# Binder variants against a Mycobacteriales stress-response A/B barrel domain-containing protein

Target sequence: MPVIHVVTFTFAPDVADEVMADLGAALDDFAPRTGAIRYYHGPDIGVRDGNAHYAVTAVFEGRNAFLDYISDPEHLRLIRDKVAPHLQSRSAVQFDVAPDGFNSPRDAAVFGSAR

Starting minibinder sequence: SERERRLARLYHRLKNEPIEKLERIFAERRRARARGEGGEAEEERFRQQQQAVRQEQLELAEEIRREAGLSLRELAALLRAFFGF

All structures and binding outcomes described here are computed, not measured.

## Variant 1: Arg80Gln

The Arg80Gln variant is predicted to associate with the target more readily than the baseline, here the starting design. In the binder's third helix, Arg80 only grazes target Arg90, whereas glutamine hydrogen bonds to that residue's backbone. Trading a positive charge near another arginine for a neutral hydrogen-bonding group plausibly explains the gain. This variant becomes the baseline.

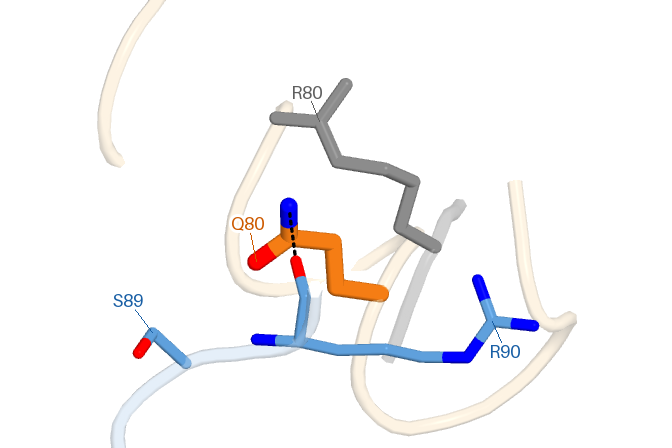
Arg80Gln near target Ser89 and Arg90, with the old side chain gray, the new one orange and target residues blue. The close-ups each come from a single predicted structure, whose polar contacts are dashed; the discussion ignores those that don't recur across predictions.

## Variant 2: Asn16Asp, Leu22Phe and Gln50Phe

Together, Asn16Asp, Leu22Phe and Gln50Phe appear to impair predicted binding severely. In the baseline's first helix, Asn16 hydrogen bonds to target Arg80 and Leu22 rests against target Ser71 and Pro73. Gln50, in the second helix, meets the same serine. The variant cannot be placed reliably on the target, so its contacts are unknown. The new rings might crowd the serine, but no change is isolated. The baseline stays.

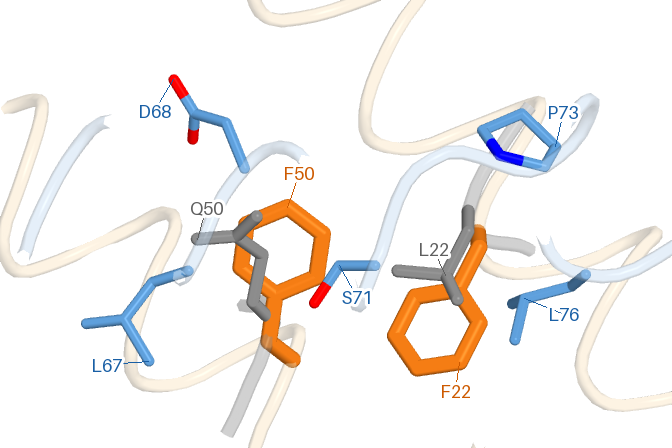
Leu22Phe and Gln50Phe with target Leu67, Asp68, Ser71, Pro73 and Leu76.

## Variant 3: Gln50Met

Gln50Met, within the binding region, has a roughly neutral influence on predicted binding. Methionine lies against target Ser71 as glutamine does, suggesting that the amide is dispensable. Binder Arg47 and Gln80 gain packing against target Asn64 and Arg90, respectively, without evident benefit. The change is not adopted here.

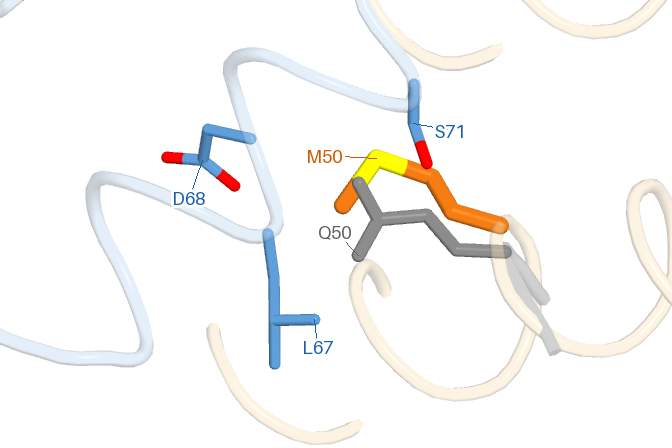
Gln50Met with target Leu67, Asp68 and Ser71.

## Variant 4: Glu44Ala

The short version for Glu44Ala: likely no change in modelled binding. Neither side chain at this second-helix position keeps in contact with the target. Elsewhere, binder Arg47 gains a hydrogen bond to the backbone of target Asn64, while the backbone of binder Lys15 loses its bond to target Arg80. The baseline keeps Glu44.

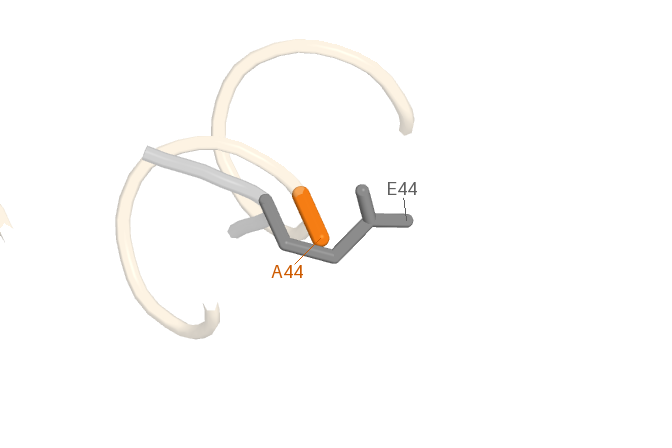
Glu44Ala, with no target residue close enough to draw.

## Variant 5: Glu67Val

All told, the Glu67Val variant is expected to bind about as well as the baseline. This second-helix position makes no lasting target contact as glutamate or valine, which probably explains why losing the charge matters little. The change is dropped.

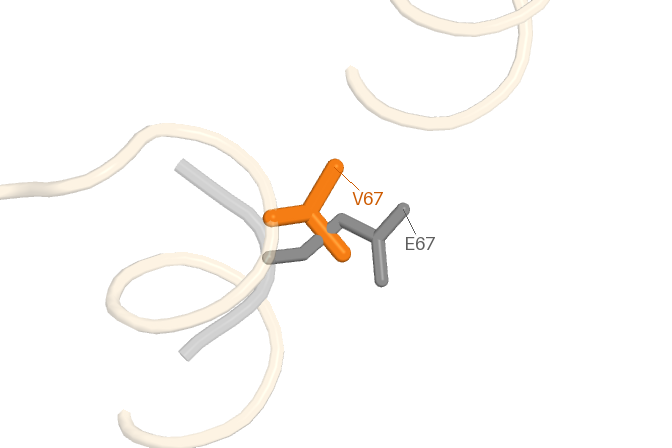
Glu67Val, with no target residue within drawing range.

## Variant 6: Leu22Val, Phe26Leu and Gln50Glu

The variant carrying Leu22Val, Phe26Leu and Gln50Glu is predicted to associate far less readily than the baseline. Binder Phe26 normally covers target Asp68, Ser71, Asp72 and Pro73, a patch it partly shares with binder Leu22 and Gln50. No trustworthy bound arrangement emerges for the variant. Smaller side chains may leave the patch poorly covered, and glutamate may repel its aspartates, but these effects cannot be separated. None is kept.

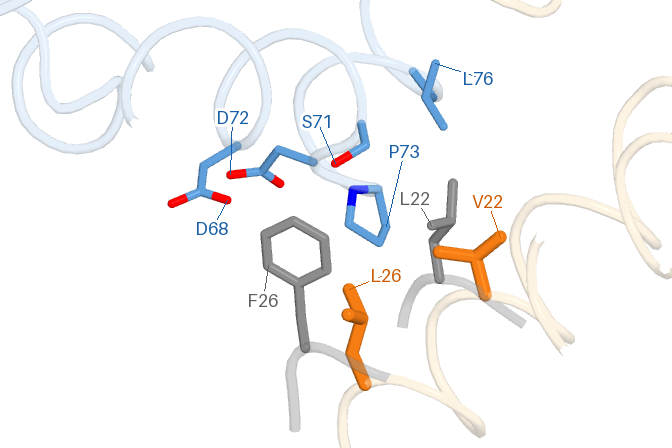
Phe26Leu and Leu22Val with target Asp68, Ser71, Asp72, Pro73 and Leu76.

## Variant 7: Ala8Met, Phe26His and Gly84Asp

Ala8Met, Phe26His and Gly84Asp together appear to weaken computed binding greatly. Binder position 8, in the first helix, has no stable target contact either way. His26 keeps target Pro73 and hydrogen bonds to target Ser71, but loses phenylalanine's broader packing, and binder Leu22 comes off the proline. In the binder's terminal loop, Asp84 replaces glycine's backbone hydrogen bond to target Arg90 with packing and a salt bridge. The new polar contacts may not repay the lost packing and the cost of shedding water. The baseline stands.

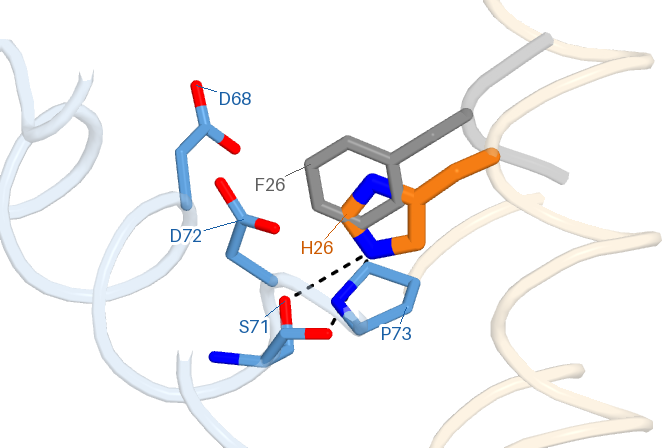
Phe26His with target Asp68, Ser71, Asp72 and Pro73.

## Variant 8: Ile19Trp, Gln80Ile and Phe85Gln

Within the binding region, the combination of Ile19Trp, Gln80Ile and Phe85Gln strongly disfavors predicted binding. In the baseline, first-helix Ile19 nestles against target Leu76, Arg77 and Arg80. Binder Gln80 bonds to the backbone of target Arg90, a residue that the binder's terminal Phe85 just brushes. The variant's placement is too uncertain to assign contacts. Tryptophan may be too bulky for isoleucine's site, though either other change could contribute. All are discarded.

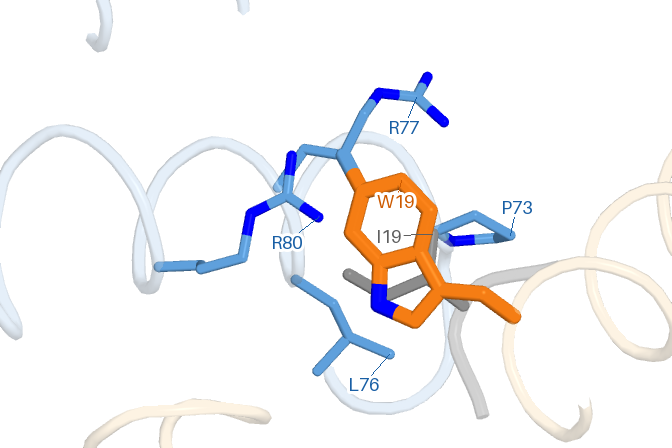
Ile19Trp with target Pro73, Leu76, Arg77 and Arg80.

## Variant 9: Phe26Asn

The short version for Phe26Asn: much worse predicted binding. Asparagine only skims target Ser71, Asp72 and Pro73, where phenylalanine packs closely. Because this change stands alone, it shows that binder position 26 matters, probably because a broad nonpolar ring covers a surface that a short amide cannot. The baseline keeps Phe26.

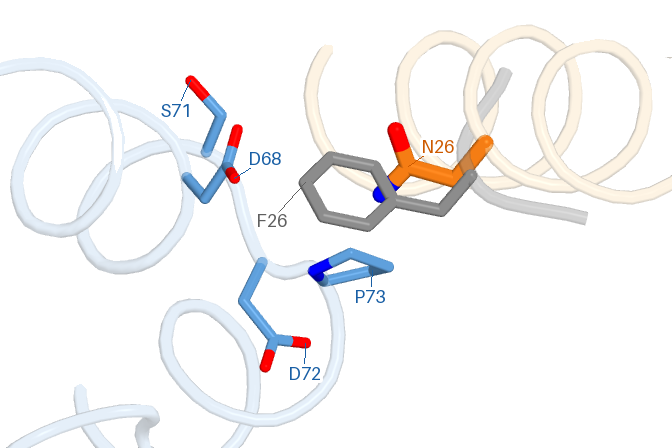
Phe26Asn with target Asp68, Ser71, Asp72 and Pro73.

## Variant 10: Leu14Phe, Gln50Met and Phe83Met

All told, the variant with Leu14Phe, Gln50Met and Phe83Met is predicted to bind more strongly than the baseline. Binder position 14, in the first helix, still has no persistent target contact, and Met50 preserves packing against target Ser71. In the terminal loop, Met83 reaches target Arg90, whereas Phe83 has no regular partner on the target.

Nearby, binder Phe85 gains packing against target Leu23 and Leu27, and its backbone hydrogen bonds to target His5. Better seating of the loop may explain the gain. Gln50Met is neutral alone, which hints at the other changes without singling out either. All three enter the baseline.

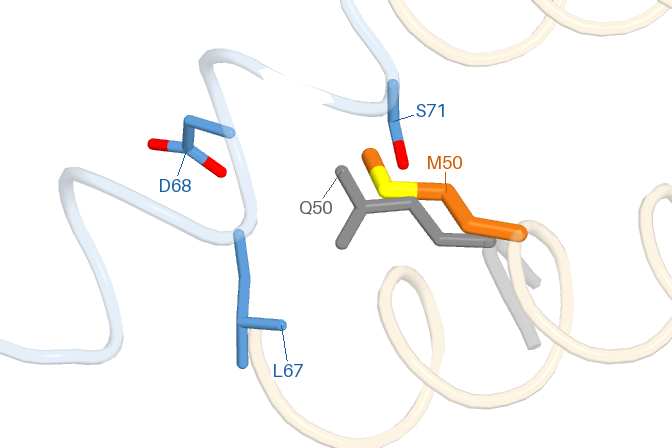
Gln50Met beside target Leu67, Asp68 and Ser71.

## Variant 11: Leu22Phe, Phe26Tyr and Arg29Lys

With Leu22Phe, Phe26Tyr and Arg29Lys, the binder is expected to associate far less readily than the baseline. Along its first helix, Phe22 trades target Pro73 for Leu76, Tyr26 loses target Ser71, and Lys29 retains arginine's salt bridge to target Asp68. Farther away, binder Met83 loses target Arg90, and binder Phe85 loses target His5 and Phe9. The larger side chains may spoil a close fit, although their individual roles are unresolved. The baseline is unchanged.

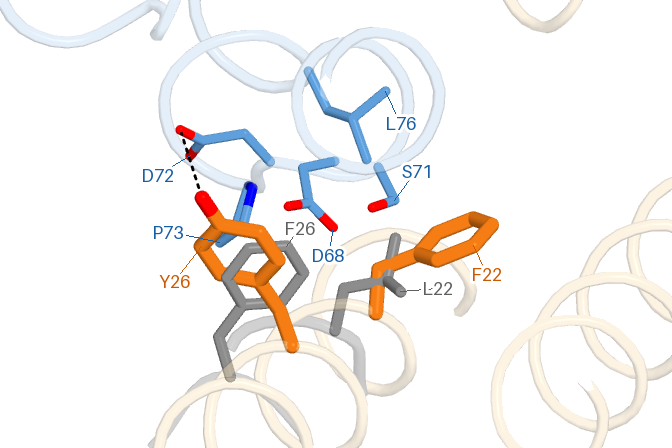
Phe26Tyr and Leu22Phe with target Asp68, Ser71, Asp72, Pro73 and Leu76.

## Variant 12: Arg73Glu

Arg73Glu appears to have little effect on predicted binding. This third-helix position holds no consistent target contact with either charge. The loop contacts lost in variant 11 also disappear here, so their loss alone is unlikely to explain that variant's decline. The change is not retained.

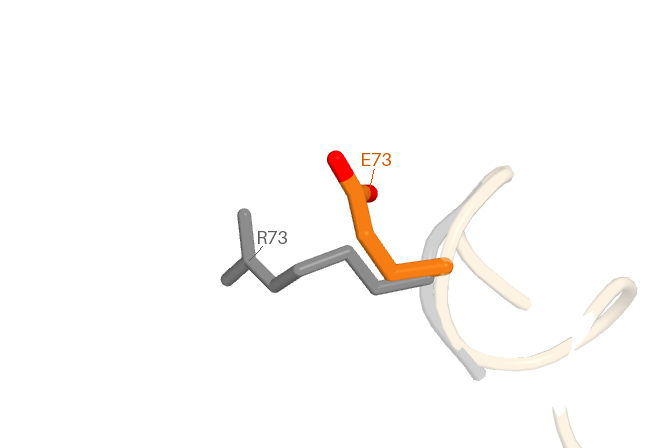
Arg73Glu, with no target residue near enough to show.

## Variant 13: Asn16Asp, Leu22Ser and Phe26His

Asn16Asp, Leu22Ser and Phe26His, all within the binding region, jointly disfavor modelled binding. Binder Asp16 turns the hydrogen bond with target Arg80 into a salt bridge. Binder Ser22 and His26 hydrogen bond to the backbone of target Ser71, but of their former packing only position 26's contact with target Pro73 survives. Binder Phe85 also loses target His5 and Leu23. As in variant 7, added polar bonds seem a poor substitute for nonpolar coverage. The baseline stays.

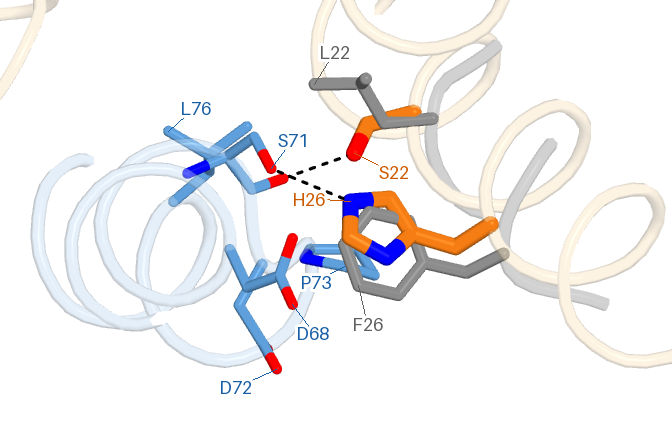
Phe26His and Leu22Ser with target Asp68, Ser71, Asp72, Pro73 and Leu76.

## Variant 14: Ile19Gln

The short version for Ile19Gln: binding is expected to be far worse. No dependable complex is obtained, so glutamine's contacts are unknown. Isoleucine probably suits target Leu76 and the hydrocarbon stems of target Arg77 and Arg80, which can form a greasy surface despite their charged tips. The baseline keeps Ile19.

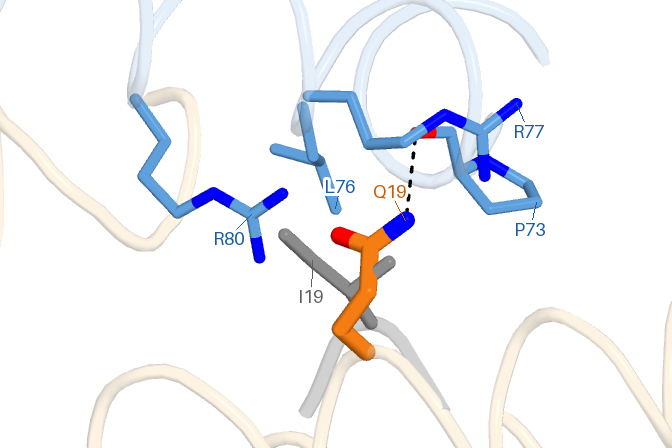
Ile19Gln with target Pro73, Leu76, Arg77 and Arg80.

## Variant 15: Gln57Arg, Leu60Ile and Leu79Arg

All told, the variant with Gln57Arg, Leu60Ile and Leu79Arg is computed to bind more strongly than the baseline. None of the replaced residues steadily engages the target. In the second helix, Arg57 now lightly touches target Leu76, while Ile60, like third-helix Arg79, remains unengaged.

Elsewhere, binder Arg54 gains packing against target Ile70 and a hydrogen bond to target Ser71, and binder Gln80 shifts its bond from the backbone to the side chain of target Arg90. The benefit may therefore be indirect, and no single change can be credited. All three join the baseline.

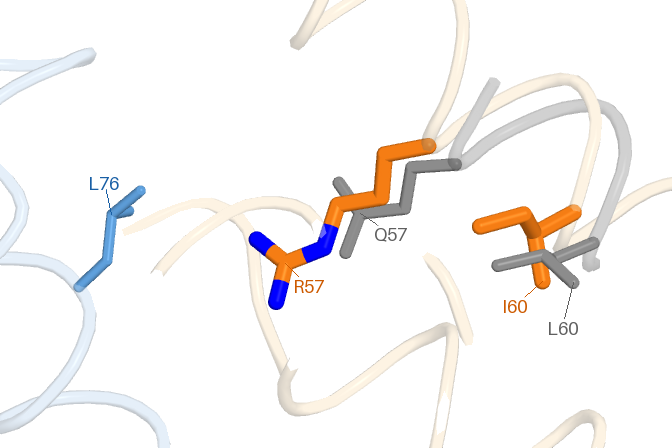
Gln57Arg and Leu60Ile with target Leu76.

## Variant 16: Phe85Tyr

The Phe85Tyr variant is predicted to associate less readily than the baseline. Binder Phe85 sits among target Phe9, Leu23, Leu27, Val56, His75, Leu78, Ile79 and Val83, with its backbone hydrogen bonded to target His5, Tyr69 and His75. Tyrosine gives up these contacts and lies against target Ile70. Binder Gln80 also loses its bond to target Arg90, and binder Met83 its packing there. The largely nonpolar pocket probably cannot accommodate the extra hydroxyl. The change is dropped.

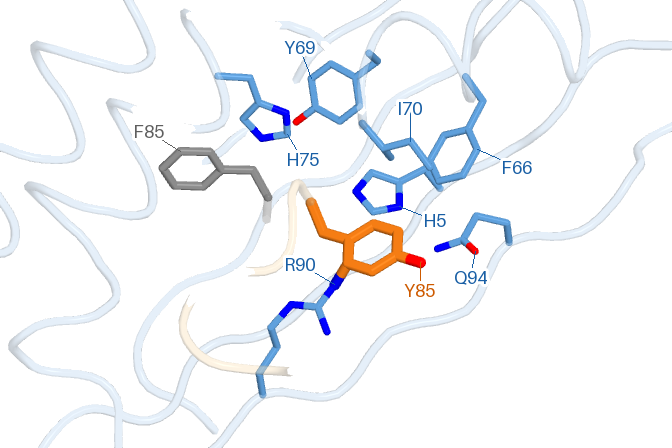
Phe85Tyr with target His5, Phe66, Tyr69, Ile70, His75, Arg90 and Gln94.

## The final design

Variant 15 is the best overall, carrying Leu14Phe, Gln50Met, Gln57Arg, Leu60Ile, Leu79Arg, Arg80Gln and Phe83Met. It is predicted to bind far better than the starting design, and its interface is modelled with confidence.

Final sequence: SERERRLARLYHRFKNEPIEKLERIFAERRRARARGEGGEAEEERFRQQMQAVRQERLEIAEEIRREAGLSLRELAALRQAFMGF

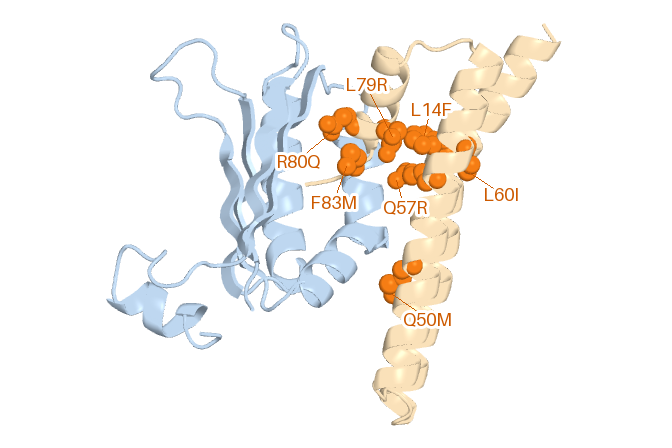
The final complex, with the target pale blue, the binder pale orange and side chains that differ from the start as orange spheres.

## What this target wants from a binder

The predictions favor closely fitted nonpolar side chains on the binder's first helix: Ile19 against target Leu76, Arg77 and Arg80, and Leu22 and Phe26 over the target's Ser71 to Pro73 stretch. Single changes support Ile19 and Phe26, while the evidence for Leu22 comes only from combinations. Around them, binder Asn16, Glu23, Arg29 and Arg54 supply polar partners for target Arg80, Arg77, Asp68 and Ser71, respectively, though none is tested alone.

Near the binder's end, the predictions favor glutamine over arginine at position 80, beside target Arg90, and phenylalanine at 85 in the target's hydrophobic pocket. Binder positions 44, 67 and 73 tolerate the changes tried. The models argue against polar amides at binder positions 19 and 26, a ring hydroxyl at 85, and combinations that resize the first helix's packing residues or exchange their coverage for hydrogen bonds.